Engineer: The target is a polymerase nucleotidyl transferase domain-containing protein from the DPANN group: MGWREDLDRFRGLVEKEYSPEKIILFGSRARGDEFTDSDVDLLIVSEKFENMSFRERMIKMQFLWEGDELLEALCYTPDEFEKKKRQFGIVKKGVEEGIAI

The starting antibody Fv, numbered sequentially along each chain, is: VH: EVQLVESGGGLVQPGGSLRLSCEASEISIYNNYMNWVRQAPGKGLEWVSIILAFGATFYADSVKGRFTISRDNSKNTMYLQMNSLRAEDTAVYYCARMKGPRGFDFWGQGTLVTVSS VL: QSVLTQPPSVSAAPGQKVTISCSGSSSLNGGLIMSWYQQLPGTAPKLLIYDNSKRPSGIPDRFSGSKSGTSATLGITGLQTGDEADYYCGTIDLSSLRYVFGGGTKLTVL

Modelled complex:
Amino acid sequence: MGWREDLDRFRGLVEKEYSPEKIILFGSRARGDEFTDSDVDLLIVSEKFENMSFRERMIKMQFLWEGDELLEALCYTPDEFEKKKRQFGIVKKGVEEGIAI
Amino acid sequence: EVQLVESGGGLVQPGGSLRLSCEASEISIYNNYMNWVRQAPGKGLEWVSIILAFGATFYADSVKGRFTISRDNSKNTMYLQMNSLRAEDTAVYYCARMKGPRGFDFWGQGTLVTVSS
Amino acid sequence: QSVLTQPPSVSAAPGQKVTISCSGSSSLNGGLIMSWYQQLPGTAPKLLIYDNSKRPSGIPDRFSGSKSGTSATLGITGLQTGDEADYYCGTIDLSSLRYVFGGGTKLTVL
């Protein structure tokens, strides 16, 4: 099964559990220049992350991921996301080149 | 065919130590959430420990502080170091793979640990 | 506090249907995903149902699963003597980051 099918199942689980305001695919898989073993890179924005550490958020996303690839999920509250997207770094780049899913 | 093979079980006195090994084939332990699950004789299943792809580890309260899960990616092998063993740790110990919300889709055949005088 | 409660045993005749319940505590609220395991006598457990209702390859469709809230049900139709086993439900408890099994149900086929 392909990584896109795994991602669709993952998105469904995240929507059910976290009601995210946005999920953005970025990196090589958004550009279409990935290798077979490239990571799946996501930005996930949800108010339900409010009382969780960044590490706890990542761990919970990994429990939902069924693909063979490594999932790199950057999880933010809406307030955190608005601040991070204005700073140079991975979040700003992900917003600029990523694909909402 | 995916195989998980446990080893290192045996008879040990209370307070002793053992190290269990789980060698995987046809899957990489680096990309999988590898687990130890145990079953005392005549009892149900009890989750013991997990190691995540990034190396984070978690433990059941009953073993925290006494057991350490680790791995050697170059040998495709996971370990459970068990210290300060108690009679209640007597069980068959299974190595099991978790991938997402599927639970444990691959299991080894188990290795018996007996803690007795 | 995370507990999954199963009946200790169920039984039925060959050809009949049984259901096995798995009830979660209130601390498991929040959309947990149930799995079911079969353990035949003297063997390792085997994944029977995942994602509440999906069957891995090789599991016949006479095994079914469903979930409502924190309760789950395993159904087995067309019972065979080879189905005599212990059955466990299980889920990850995201509040504690621990995996939780039910206590197990012994199925006897009479």
């Amino acid at each position: 099964m392909g990584w896109r099918e795994d991602l669709d199942r993952f998105r469904g689980l995240v929507e059910k559990e976290y009601s995210p305001e946005k999920i953005i695919l970025f990196g090589s898989r958004a550009r279409g220049d990935e290798f077979t073993d490239s990571d799946v890179d996501l930005l996930i924005v949800s108010e339900k992350f409010e009382n969780m550490s960044f590490r706890e958020r990542m761990i919970k996303m990994q429990f939902l991921w069924e693909g063979d690839e490594l999932l790199e999920a950057l999880c933010y509250t809406p307030d955190e996301f608005e601040k991070k997207k204005r700073q140079f770094g991975i979040v700003k780049k992900g917003v600029e080149e990523g694909i909402a899913i | 065919e995916v195989q998980l093979v446990e080893s290192g079980g045996g008879l040990v006195q209370p307070g002793g130590s053992l190290r269990l090994s789980c060698e995987a084939s046809e899957i990489s332990i680096y990309n999988n959430y590898m687990n130890w699950v145990r079953q005392a004789p005549g009892k149900g299943l009890e989750w013991v420990s997990i190691i995540l792809a990034f190396g984070a580890t978690f433990y059941a309260d009953s073993v925290k502080g006494r057991f350490t899960i680790s791995r050697d990616n170059s040998k495709n092998t996971m370990y459970l170091q068990m210290n300060s063993l108690r009679a209640e740790d007597t069980a068959v110990y299974y190595c099991a793979r978790m991938k997402g919300p599927r639970g444990f889709d691959f299991w080894g055949q188990g290795t018996l640990v007996t803690v007795s005088s | 506090q995370s507990v999954l409660t199963q009946p200790p045993s169920v039984s039925a005749a060959p050809g009949q249907k049984v259901t096995i319940s798995c009830s979660g505590s209130s601390s498991l609220n929040g959309g947990l995903i149930m799995s079911w395991y079969q353990q035949l006598p003297g063997t390792a457990p085997k994944l029977l149902i995942y994602d509440n209702s999906k069957r891995p390859s090789g599991i016949p469709d006479r095994f079914s699963g469903s979930k409502s809230g924190t309760s789950a049900t395993l159904g087995i139709t067309g019972l065979q003597t080879g189905d005599e086993a212990d059955y466990y439900c299980g889920t990850i408890d995201l509040s504690s980051l621990r995996y939780v099994f039910g206590g197990g149900t012994k199925l006897t086929v009479l």

Analyst: All structures and binding outcomes here are computational predictions, not measurements.

Engineer: The first round makes VH Y30->R, VH G100->V and VL G31->D. Leaving target residues unprefixed, VH Y30 grazes L70, VH G100 hydrogen-bonds backbone to backbone with W65, and VL G31 has no steady contact. How does affinity change?

Analyst: It is predicted to fall, so the start remains the running best. No reliable pose emerges. Valine may disturb the close backbone approach, but its effect isn't isolated.

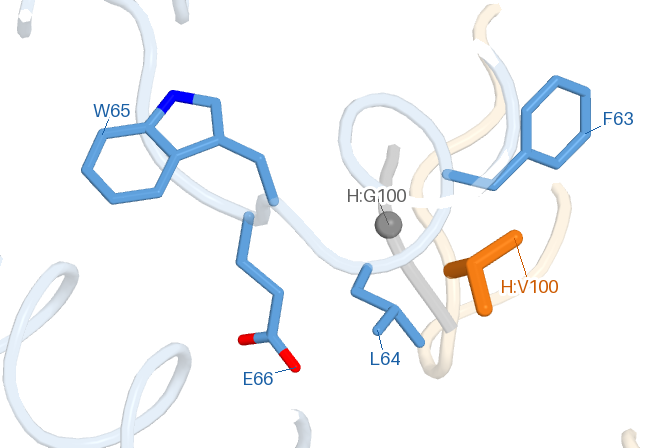
VH G100->V near W65, with the old side chain gray, the new one orange and target residues blue. These views use one predicted model apiece and draw its polar contacts as dashes; some don't hold up in repeat predictions, and the text doesn't count them.

Engineer: VH P101 rests against L13, L64 and E66, and VL I92 against F63. Do VH P101->G and VL I92->T reduce affinity?

Analyst: Yes, predicted affinity drops, and the pose is uncertain. Both substitutions remove nonpolar surface, which may loosen the packing.

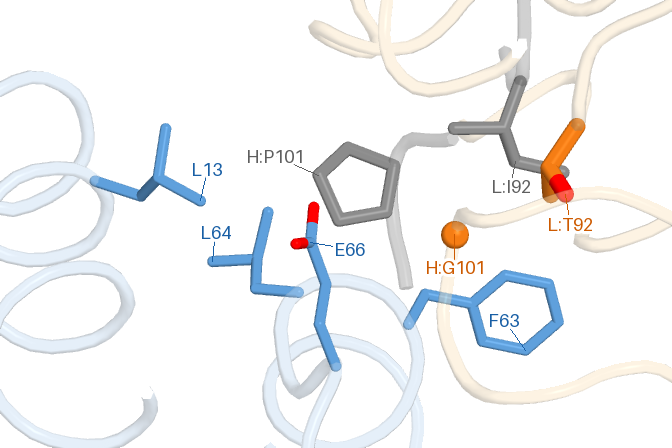
VH P101->G and VL I92->T beside L13, F63, L64 and E66.

Engineer: Next come VH G100->V, VH R102->N and VL L97->E. The glycine bonds to W65, the arginine salt-bridges E66 near R9, and the leucine contacts I59 and F63. Is binding enhanced?

Analyst: No, modelled binding is diminished, with no dependable pose. Valine is suspect again, as is a charge beside hydrophobic residues.

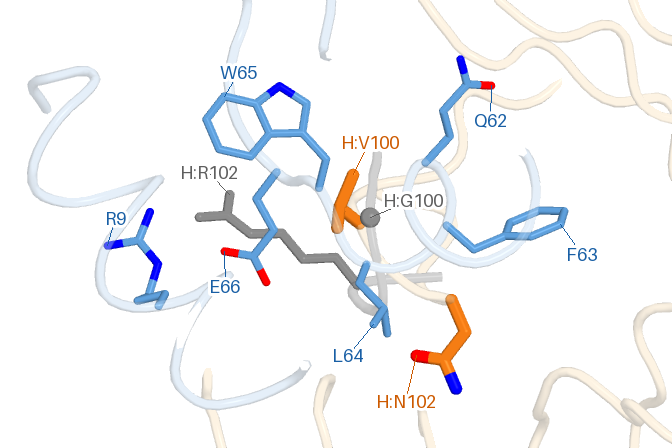
VH G100->V and VH R102->N, overlaid on the earlier pose, near R9, W65 and E66.

Engineer: VH A56, in CDR-H2, only brushes R55. Is binding worse or better with VH A56->L?

Analyst: Far better in the prediction, and this becomes the running best. Leucine reaches R55, M58 and I59, probably covering helix surface that alanine leaves bare. The VH A53 and VH T57 backbones gain hydrogen bonds to Q62 and R55 respectively, though VH Y33 loses its bond to Q62.

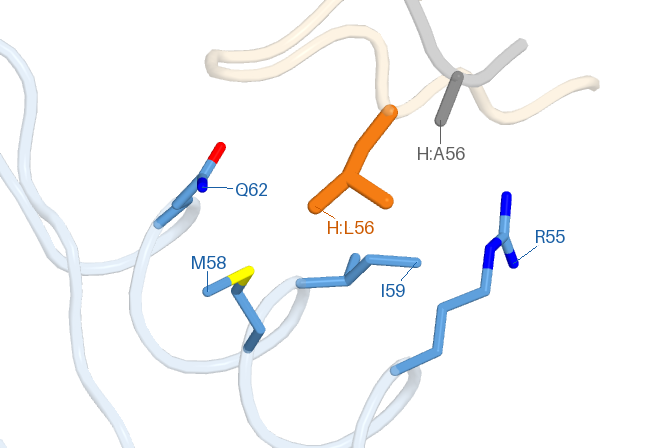
VH A56->L beside R55, M58 and I59.

Engineer: VH N31 skims D68 and L70, while VH M98 lies against F63. Say we introduce VH N31->E and VH M98->W. Gain, loss or no real change?

Analyst: A large predicted loss, without a trustworthy pose. Tryptophan may crowd F63, and glutamate may repel D68.

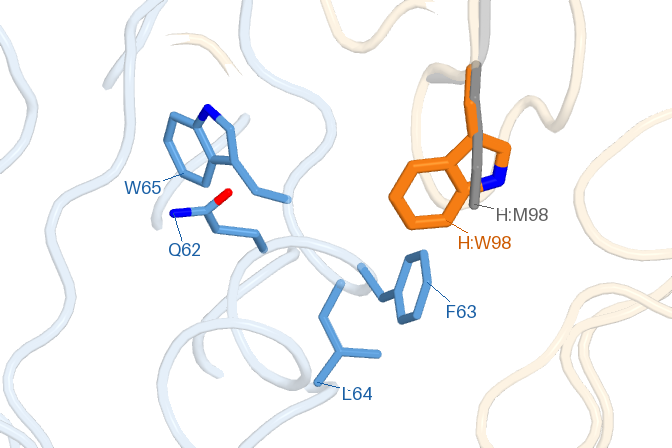
VH M98->W, overlaid on the earlier pose, near Q62 and F63.

Engineer: VH Y33 contacts Q62, and VH R102 still pairs with E66 near R9. Assume VH Y33->G and VH R102->S. Is binding predicted to drop?

Analyst: No, it's predicted to rise, and both are kept. Glycine gives up its contact, serine hydrogen-bonds to E66, and VH N31 now engages D68, E69 and L70. Relieving repulsion from R9 may help, though the substitutions can't be separated.

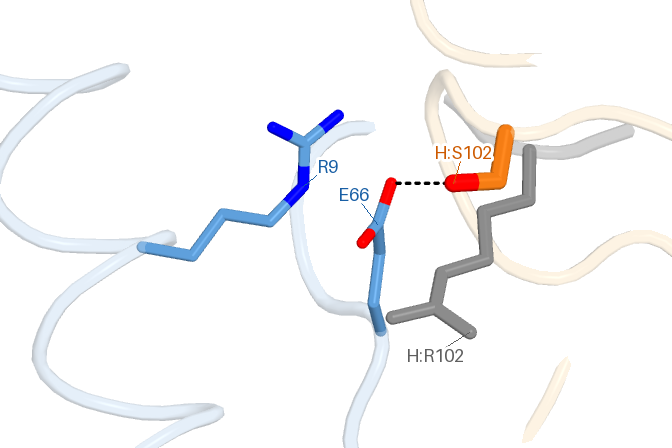
VH R102->S beside R9 and E66.

Engineer: VH N31 bonds to the D68 backbone and leans on D68, E69 and L70. How does VH N31->K change affinity?

Analyst: It probably lowers predicted affinity, so asparagine stays. Lysine only grazes D37, D68 and L70, and nearby acids apparently don't repay the lost hydrogen bond.

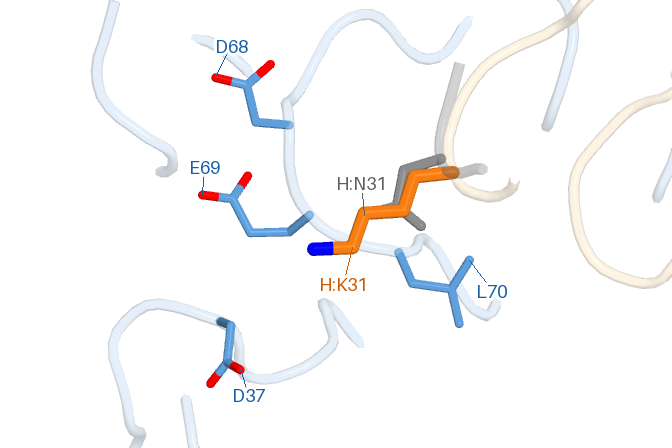
VH N31->K near D37, D68, E69 and L70.

Engineer: VH P101 touches L13, L64 and E66, and VL D51 salt-bridges R9. Do VH P101->T and VL D51->Y reduce affinity?

Analyst: Yes, computed affinity falls sharply. Threonine keeps L64 and bonds to E66, but tyrosine merely brushes L13 and E66. The R9 salt bridge disappears, as does one between VH R97 and D68, plausibly outweighing the new bonds.

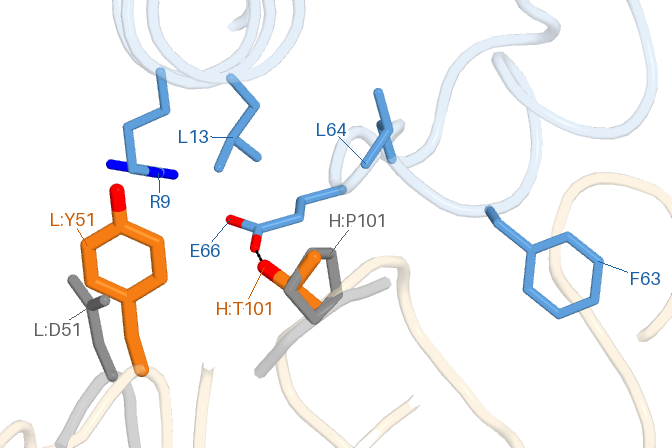
VH P101->T and VL D51->Y near R9, L13, L64 and E66.

Engineer: VH L52 meets Q62 and F63, while VL N29 packs against and hydrogen-bonds with E17. Is binding enhanced by VH L52->Y with VL N29->Y?

Analyst: No, it's predicted to be greatly diminished. No convincing pose remains, so crowding by the rings is only a guess.

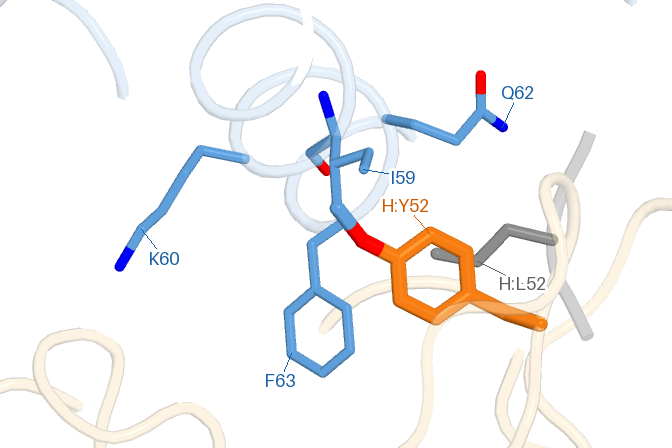
VH L52->Y near I59, Q62 and F63.

Engineer: VL N29 still holds E17, and VL L97 touches I59, K60 and F63. Is binding worse or better with VL N29->S and VL L97->S?

Analyst: Better, as modelled, and both join the running best. VL S29 scarcely reaches E17, but VL S97 hydrogen-bonds to K60, as do the VL L94 and VL S95 backbones. A smaller residue may let CDR-L3 settle around that lysine.

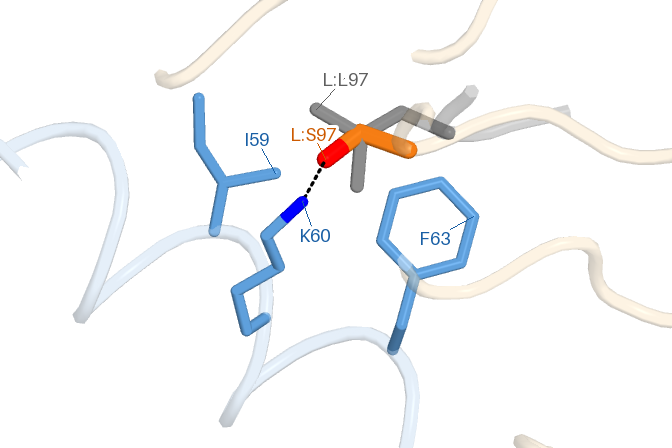
VL L97->S beside I59, K60 and F63.

Engineer: Say we combine VH N31->K with VL G31->N. The existing asparagine contacts D68 through L70, and the glycine skims K16. Gain, loss or no real change?

Analyst: No real predicted change, so neither is kept. VH K31 rests on E69, VL N31 rests on K16, and VL S29 bonds to E17, perhaps offsetting the lost D68 bond.

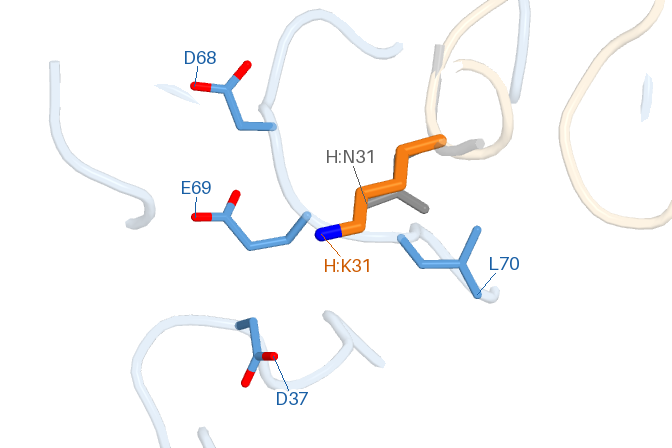
VH N31->K beside D68, E69 and L70.

Engineer: VH K99 salt-bridges D68 and bonds to the E66 backbone, while VL G31 grazes K16. Assuming VH K99->M and VL G31->A, is binding predicted to drop?

Analyst: Yes, a drop is predicted. Alanine packs against K16, but methionine hardly meets E66. Losing lysine's charged tip beside this acidic loop is the likely cost.

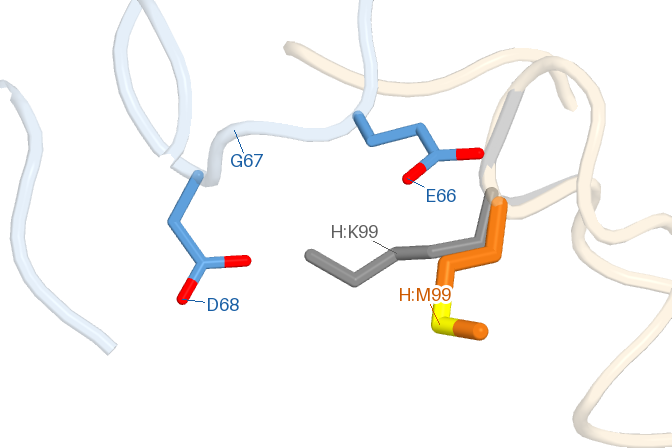
VH K99->M near E66, G67 and D68.

Engineer: VH N32 bonds to the G67 backbone, VH I50 contacts F63, and the VL S95 backbone bonds to K60. How do VH N32->D, VH I50->P and VL S95->D change affinity?

Analyst: They lower expected affinity. The K60 bond survives, but the G67 bond goes and proline leaves F63. Either loss could matter.

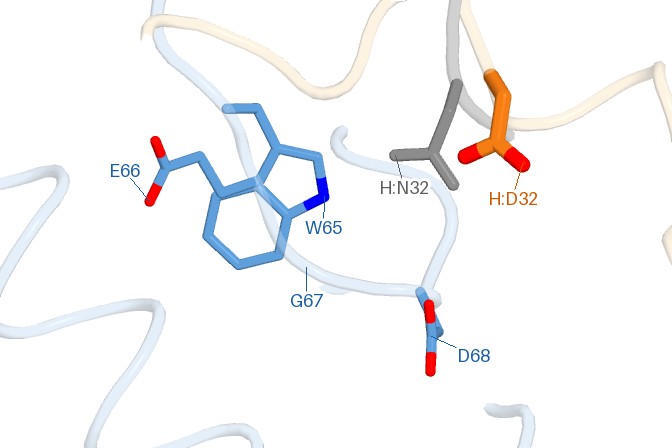
VH N32->D near E66, G67 and D68.

Engineer: VH N31 contacts D68 through L70, VH G33 has no steady partner, and VH M98 touches F63. Do VH N31->K, VH G33->K and VH M98->L reduce affinity?

Analyst: No, predicted affinity rises, and all three carry forward. VH K33 bonds to the Q62 and W65 backbones and lies against Q62 and F63. Leucine retains F63, while VH K31 makes only glancing contacts. VH K33 plausibly contributes, since lysine's amine suits backbone carbonyls, but no variant isolates it.

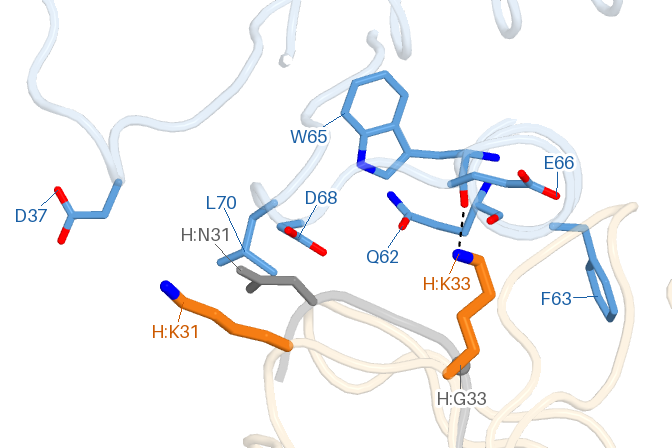
VH N31->K and VH G33->K near Q62, F63, W65 and D68.

Engineer: VH L56 spans R55, M58 and I59, and VL I92 meets F63. Is binding enhanced by VH L56->V with VL I92->P?

Analyst: No, computed binding is diminished. Proline still touches F63, but valine keeps only I59, suggesting that, like alanine, it is too short.

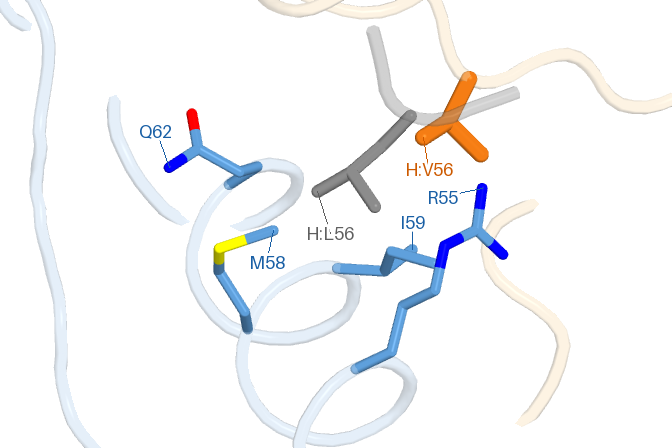
VH L56->V beside R55, M58 and I59.

Engineer: VH P101 contacts L64 and E66. VL S96 brushes K60, and VL S97 bonds to it. Worse or better with VH P101->M, VL S96->E and VL S97->W?

Analyst: Predicted binding is worse. Methionine keeps L64 and makes a backbone bond to E66, glutamate finds no steady partner, and tryptophan covers E56, I59, K60 and F63. That packing may not repay losing proline's rigidity and serine's bond.

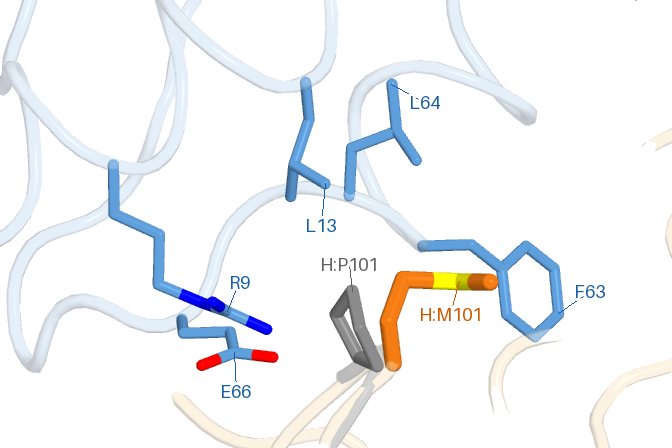
VH P101->M near L13, L64 and E66.

Engineer: Say we make VH L56->Y and VL S97->M, replacing the leucine on R55, M58 and I59 and the serine bonded to K60. Gain, loss or no real change?

Analyst: No real change is predicted, so the running best stands. Tyrosine covers the same residues as leucine. Methionine trades the hydrogen bond for packing against E56, I59, K60 and F63, perhaps an even exchange.

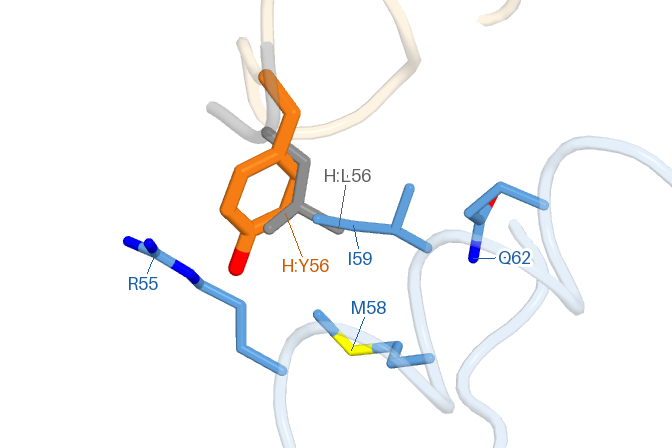
VH L56->Y beside R55, M58 and I59.

Engineer: Which design is best overall?

Analyst: The one carrying VH N31->K, G33 in place of tyrosine and then G33->K, A56->L, M98->L and R102->S, all in VH, plus VL N29->S and VL L97->S. Its interface is confidently modelled, and it is predicted to bind far better than the start: VH: EVQLVESGGGLVQPGGSLRLSCEASEISIYKNKMNWVRQAPGKGLEWVSIILAFGLTFYADSVKGRFTISRDNSKNTMYLQMNSLRAEDTAVYYCARLKGPSGFDFWGQGTLVTVSS VL: QSVLTQPPSVSAAPGQKVTISCSGSSSLSGGLIMSWYQQLPGTAPKLLIYDNSKRPSGIPDRFSGSKSGTSATLGITGLQTGDEADYYCGTIDLSSSRYVFGGGTKLTVL

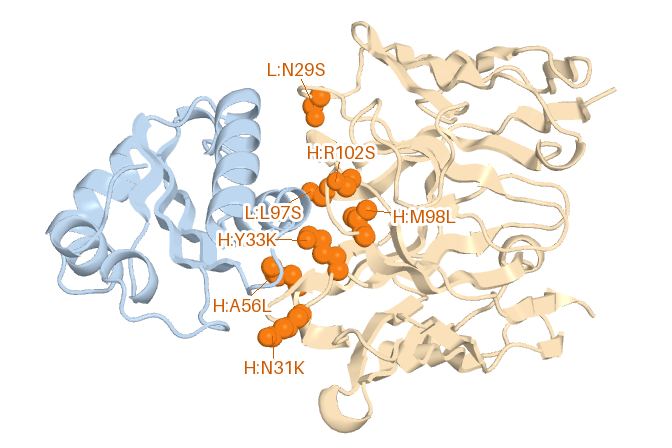
The final complex, with the target pale blue, the binder pale orange and side chains that differ from the start as orange spheres.

Engineer: What does this target want from a binder?

Analyst: The predictions favor aliphatic side chains around F63 and I59, supplied by VH I50, VH L52, VH L98 and VL I92. The clearest lesson is that VH position 56 needs enough reach to cover R55, M58 and I59, as leucine does.

Around that core, they favor VH K33 bonding to the target's backbone, VH K99 and VH S102 at E66, VL D51 opposite R9, and CDR-L3 hydrogen bonds to K60.

The cautions rest on combined substitutions, so they are less certain. Keep VH G100 and VH P101, and avoid bulky rings at VH positions 52 and 98, acids at VH positions 31 and 32, and positive charge beside R9.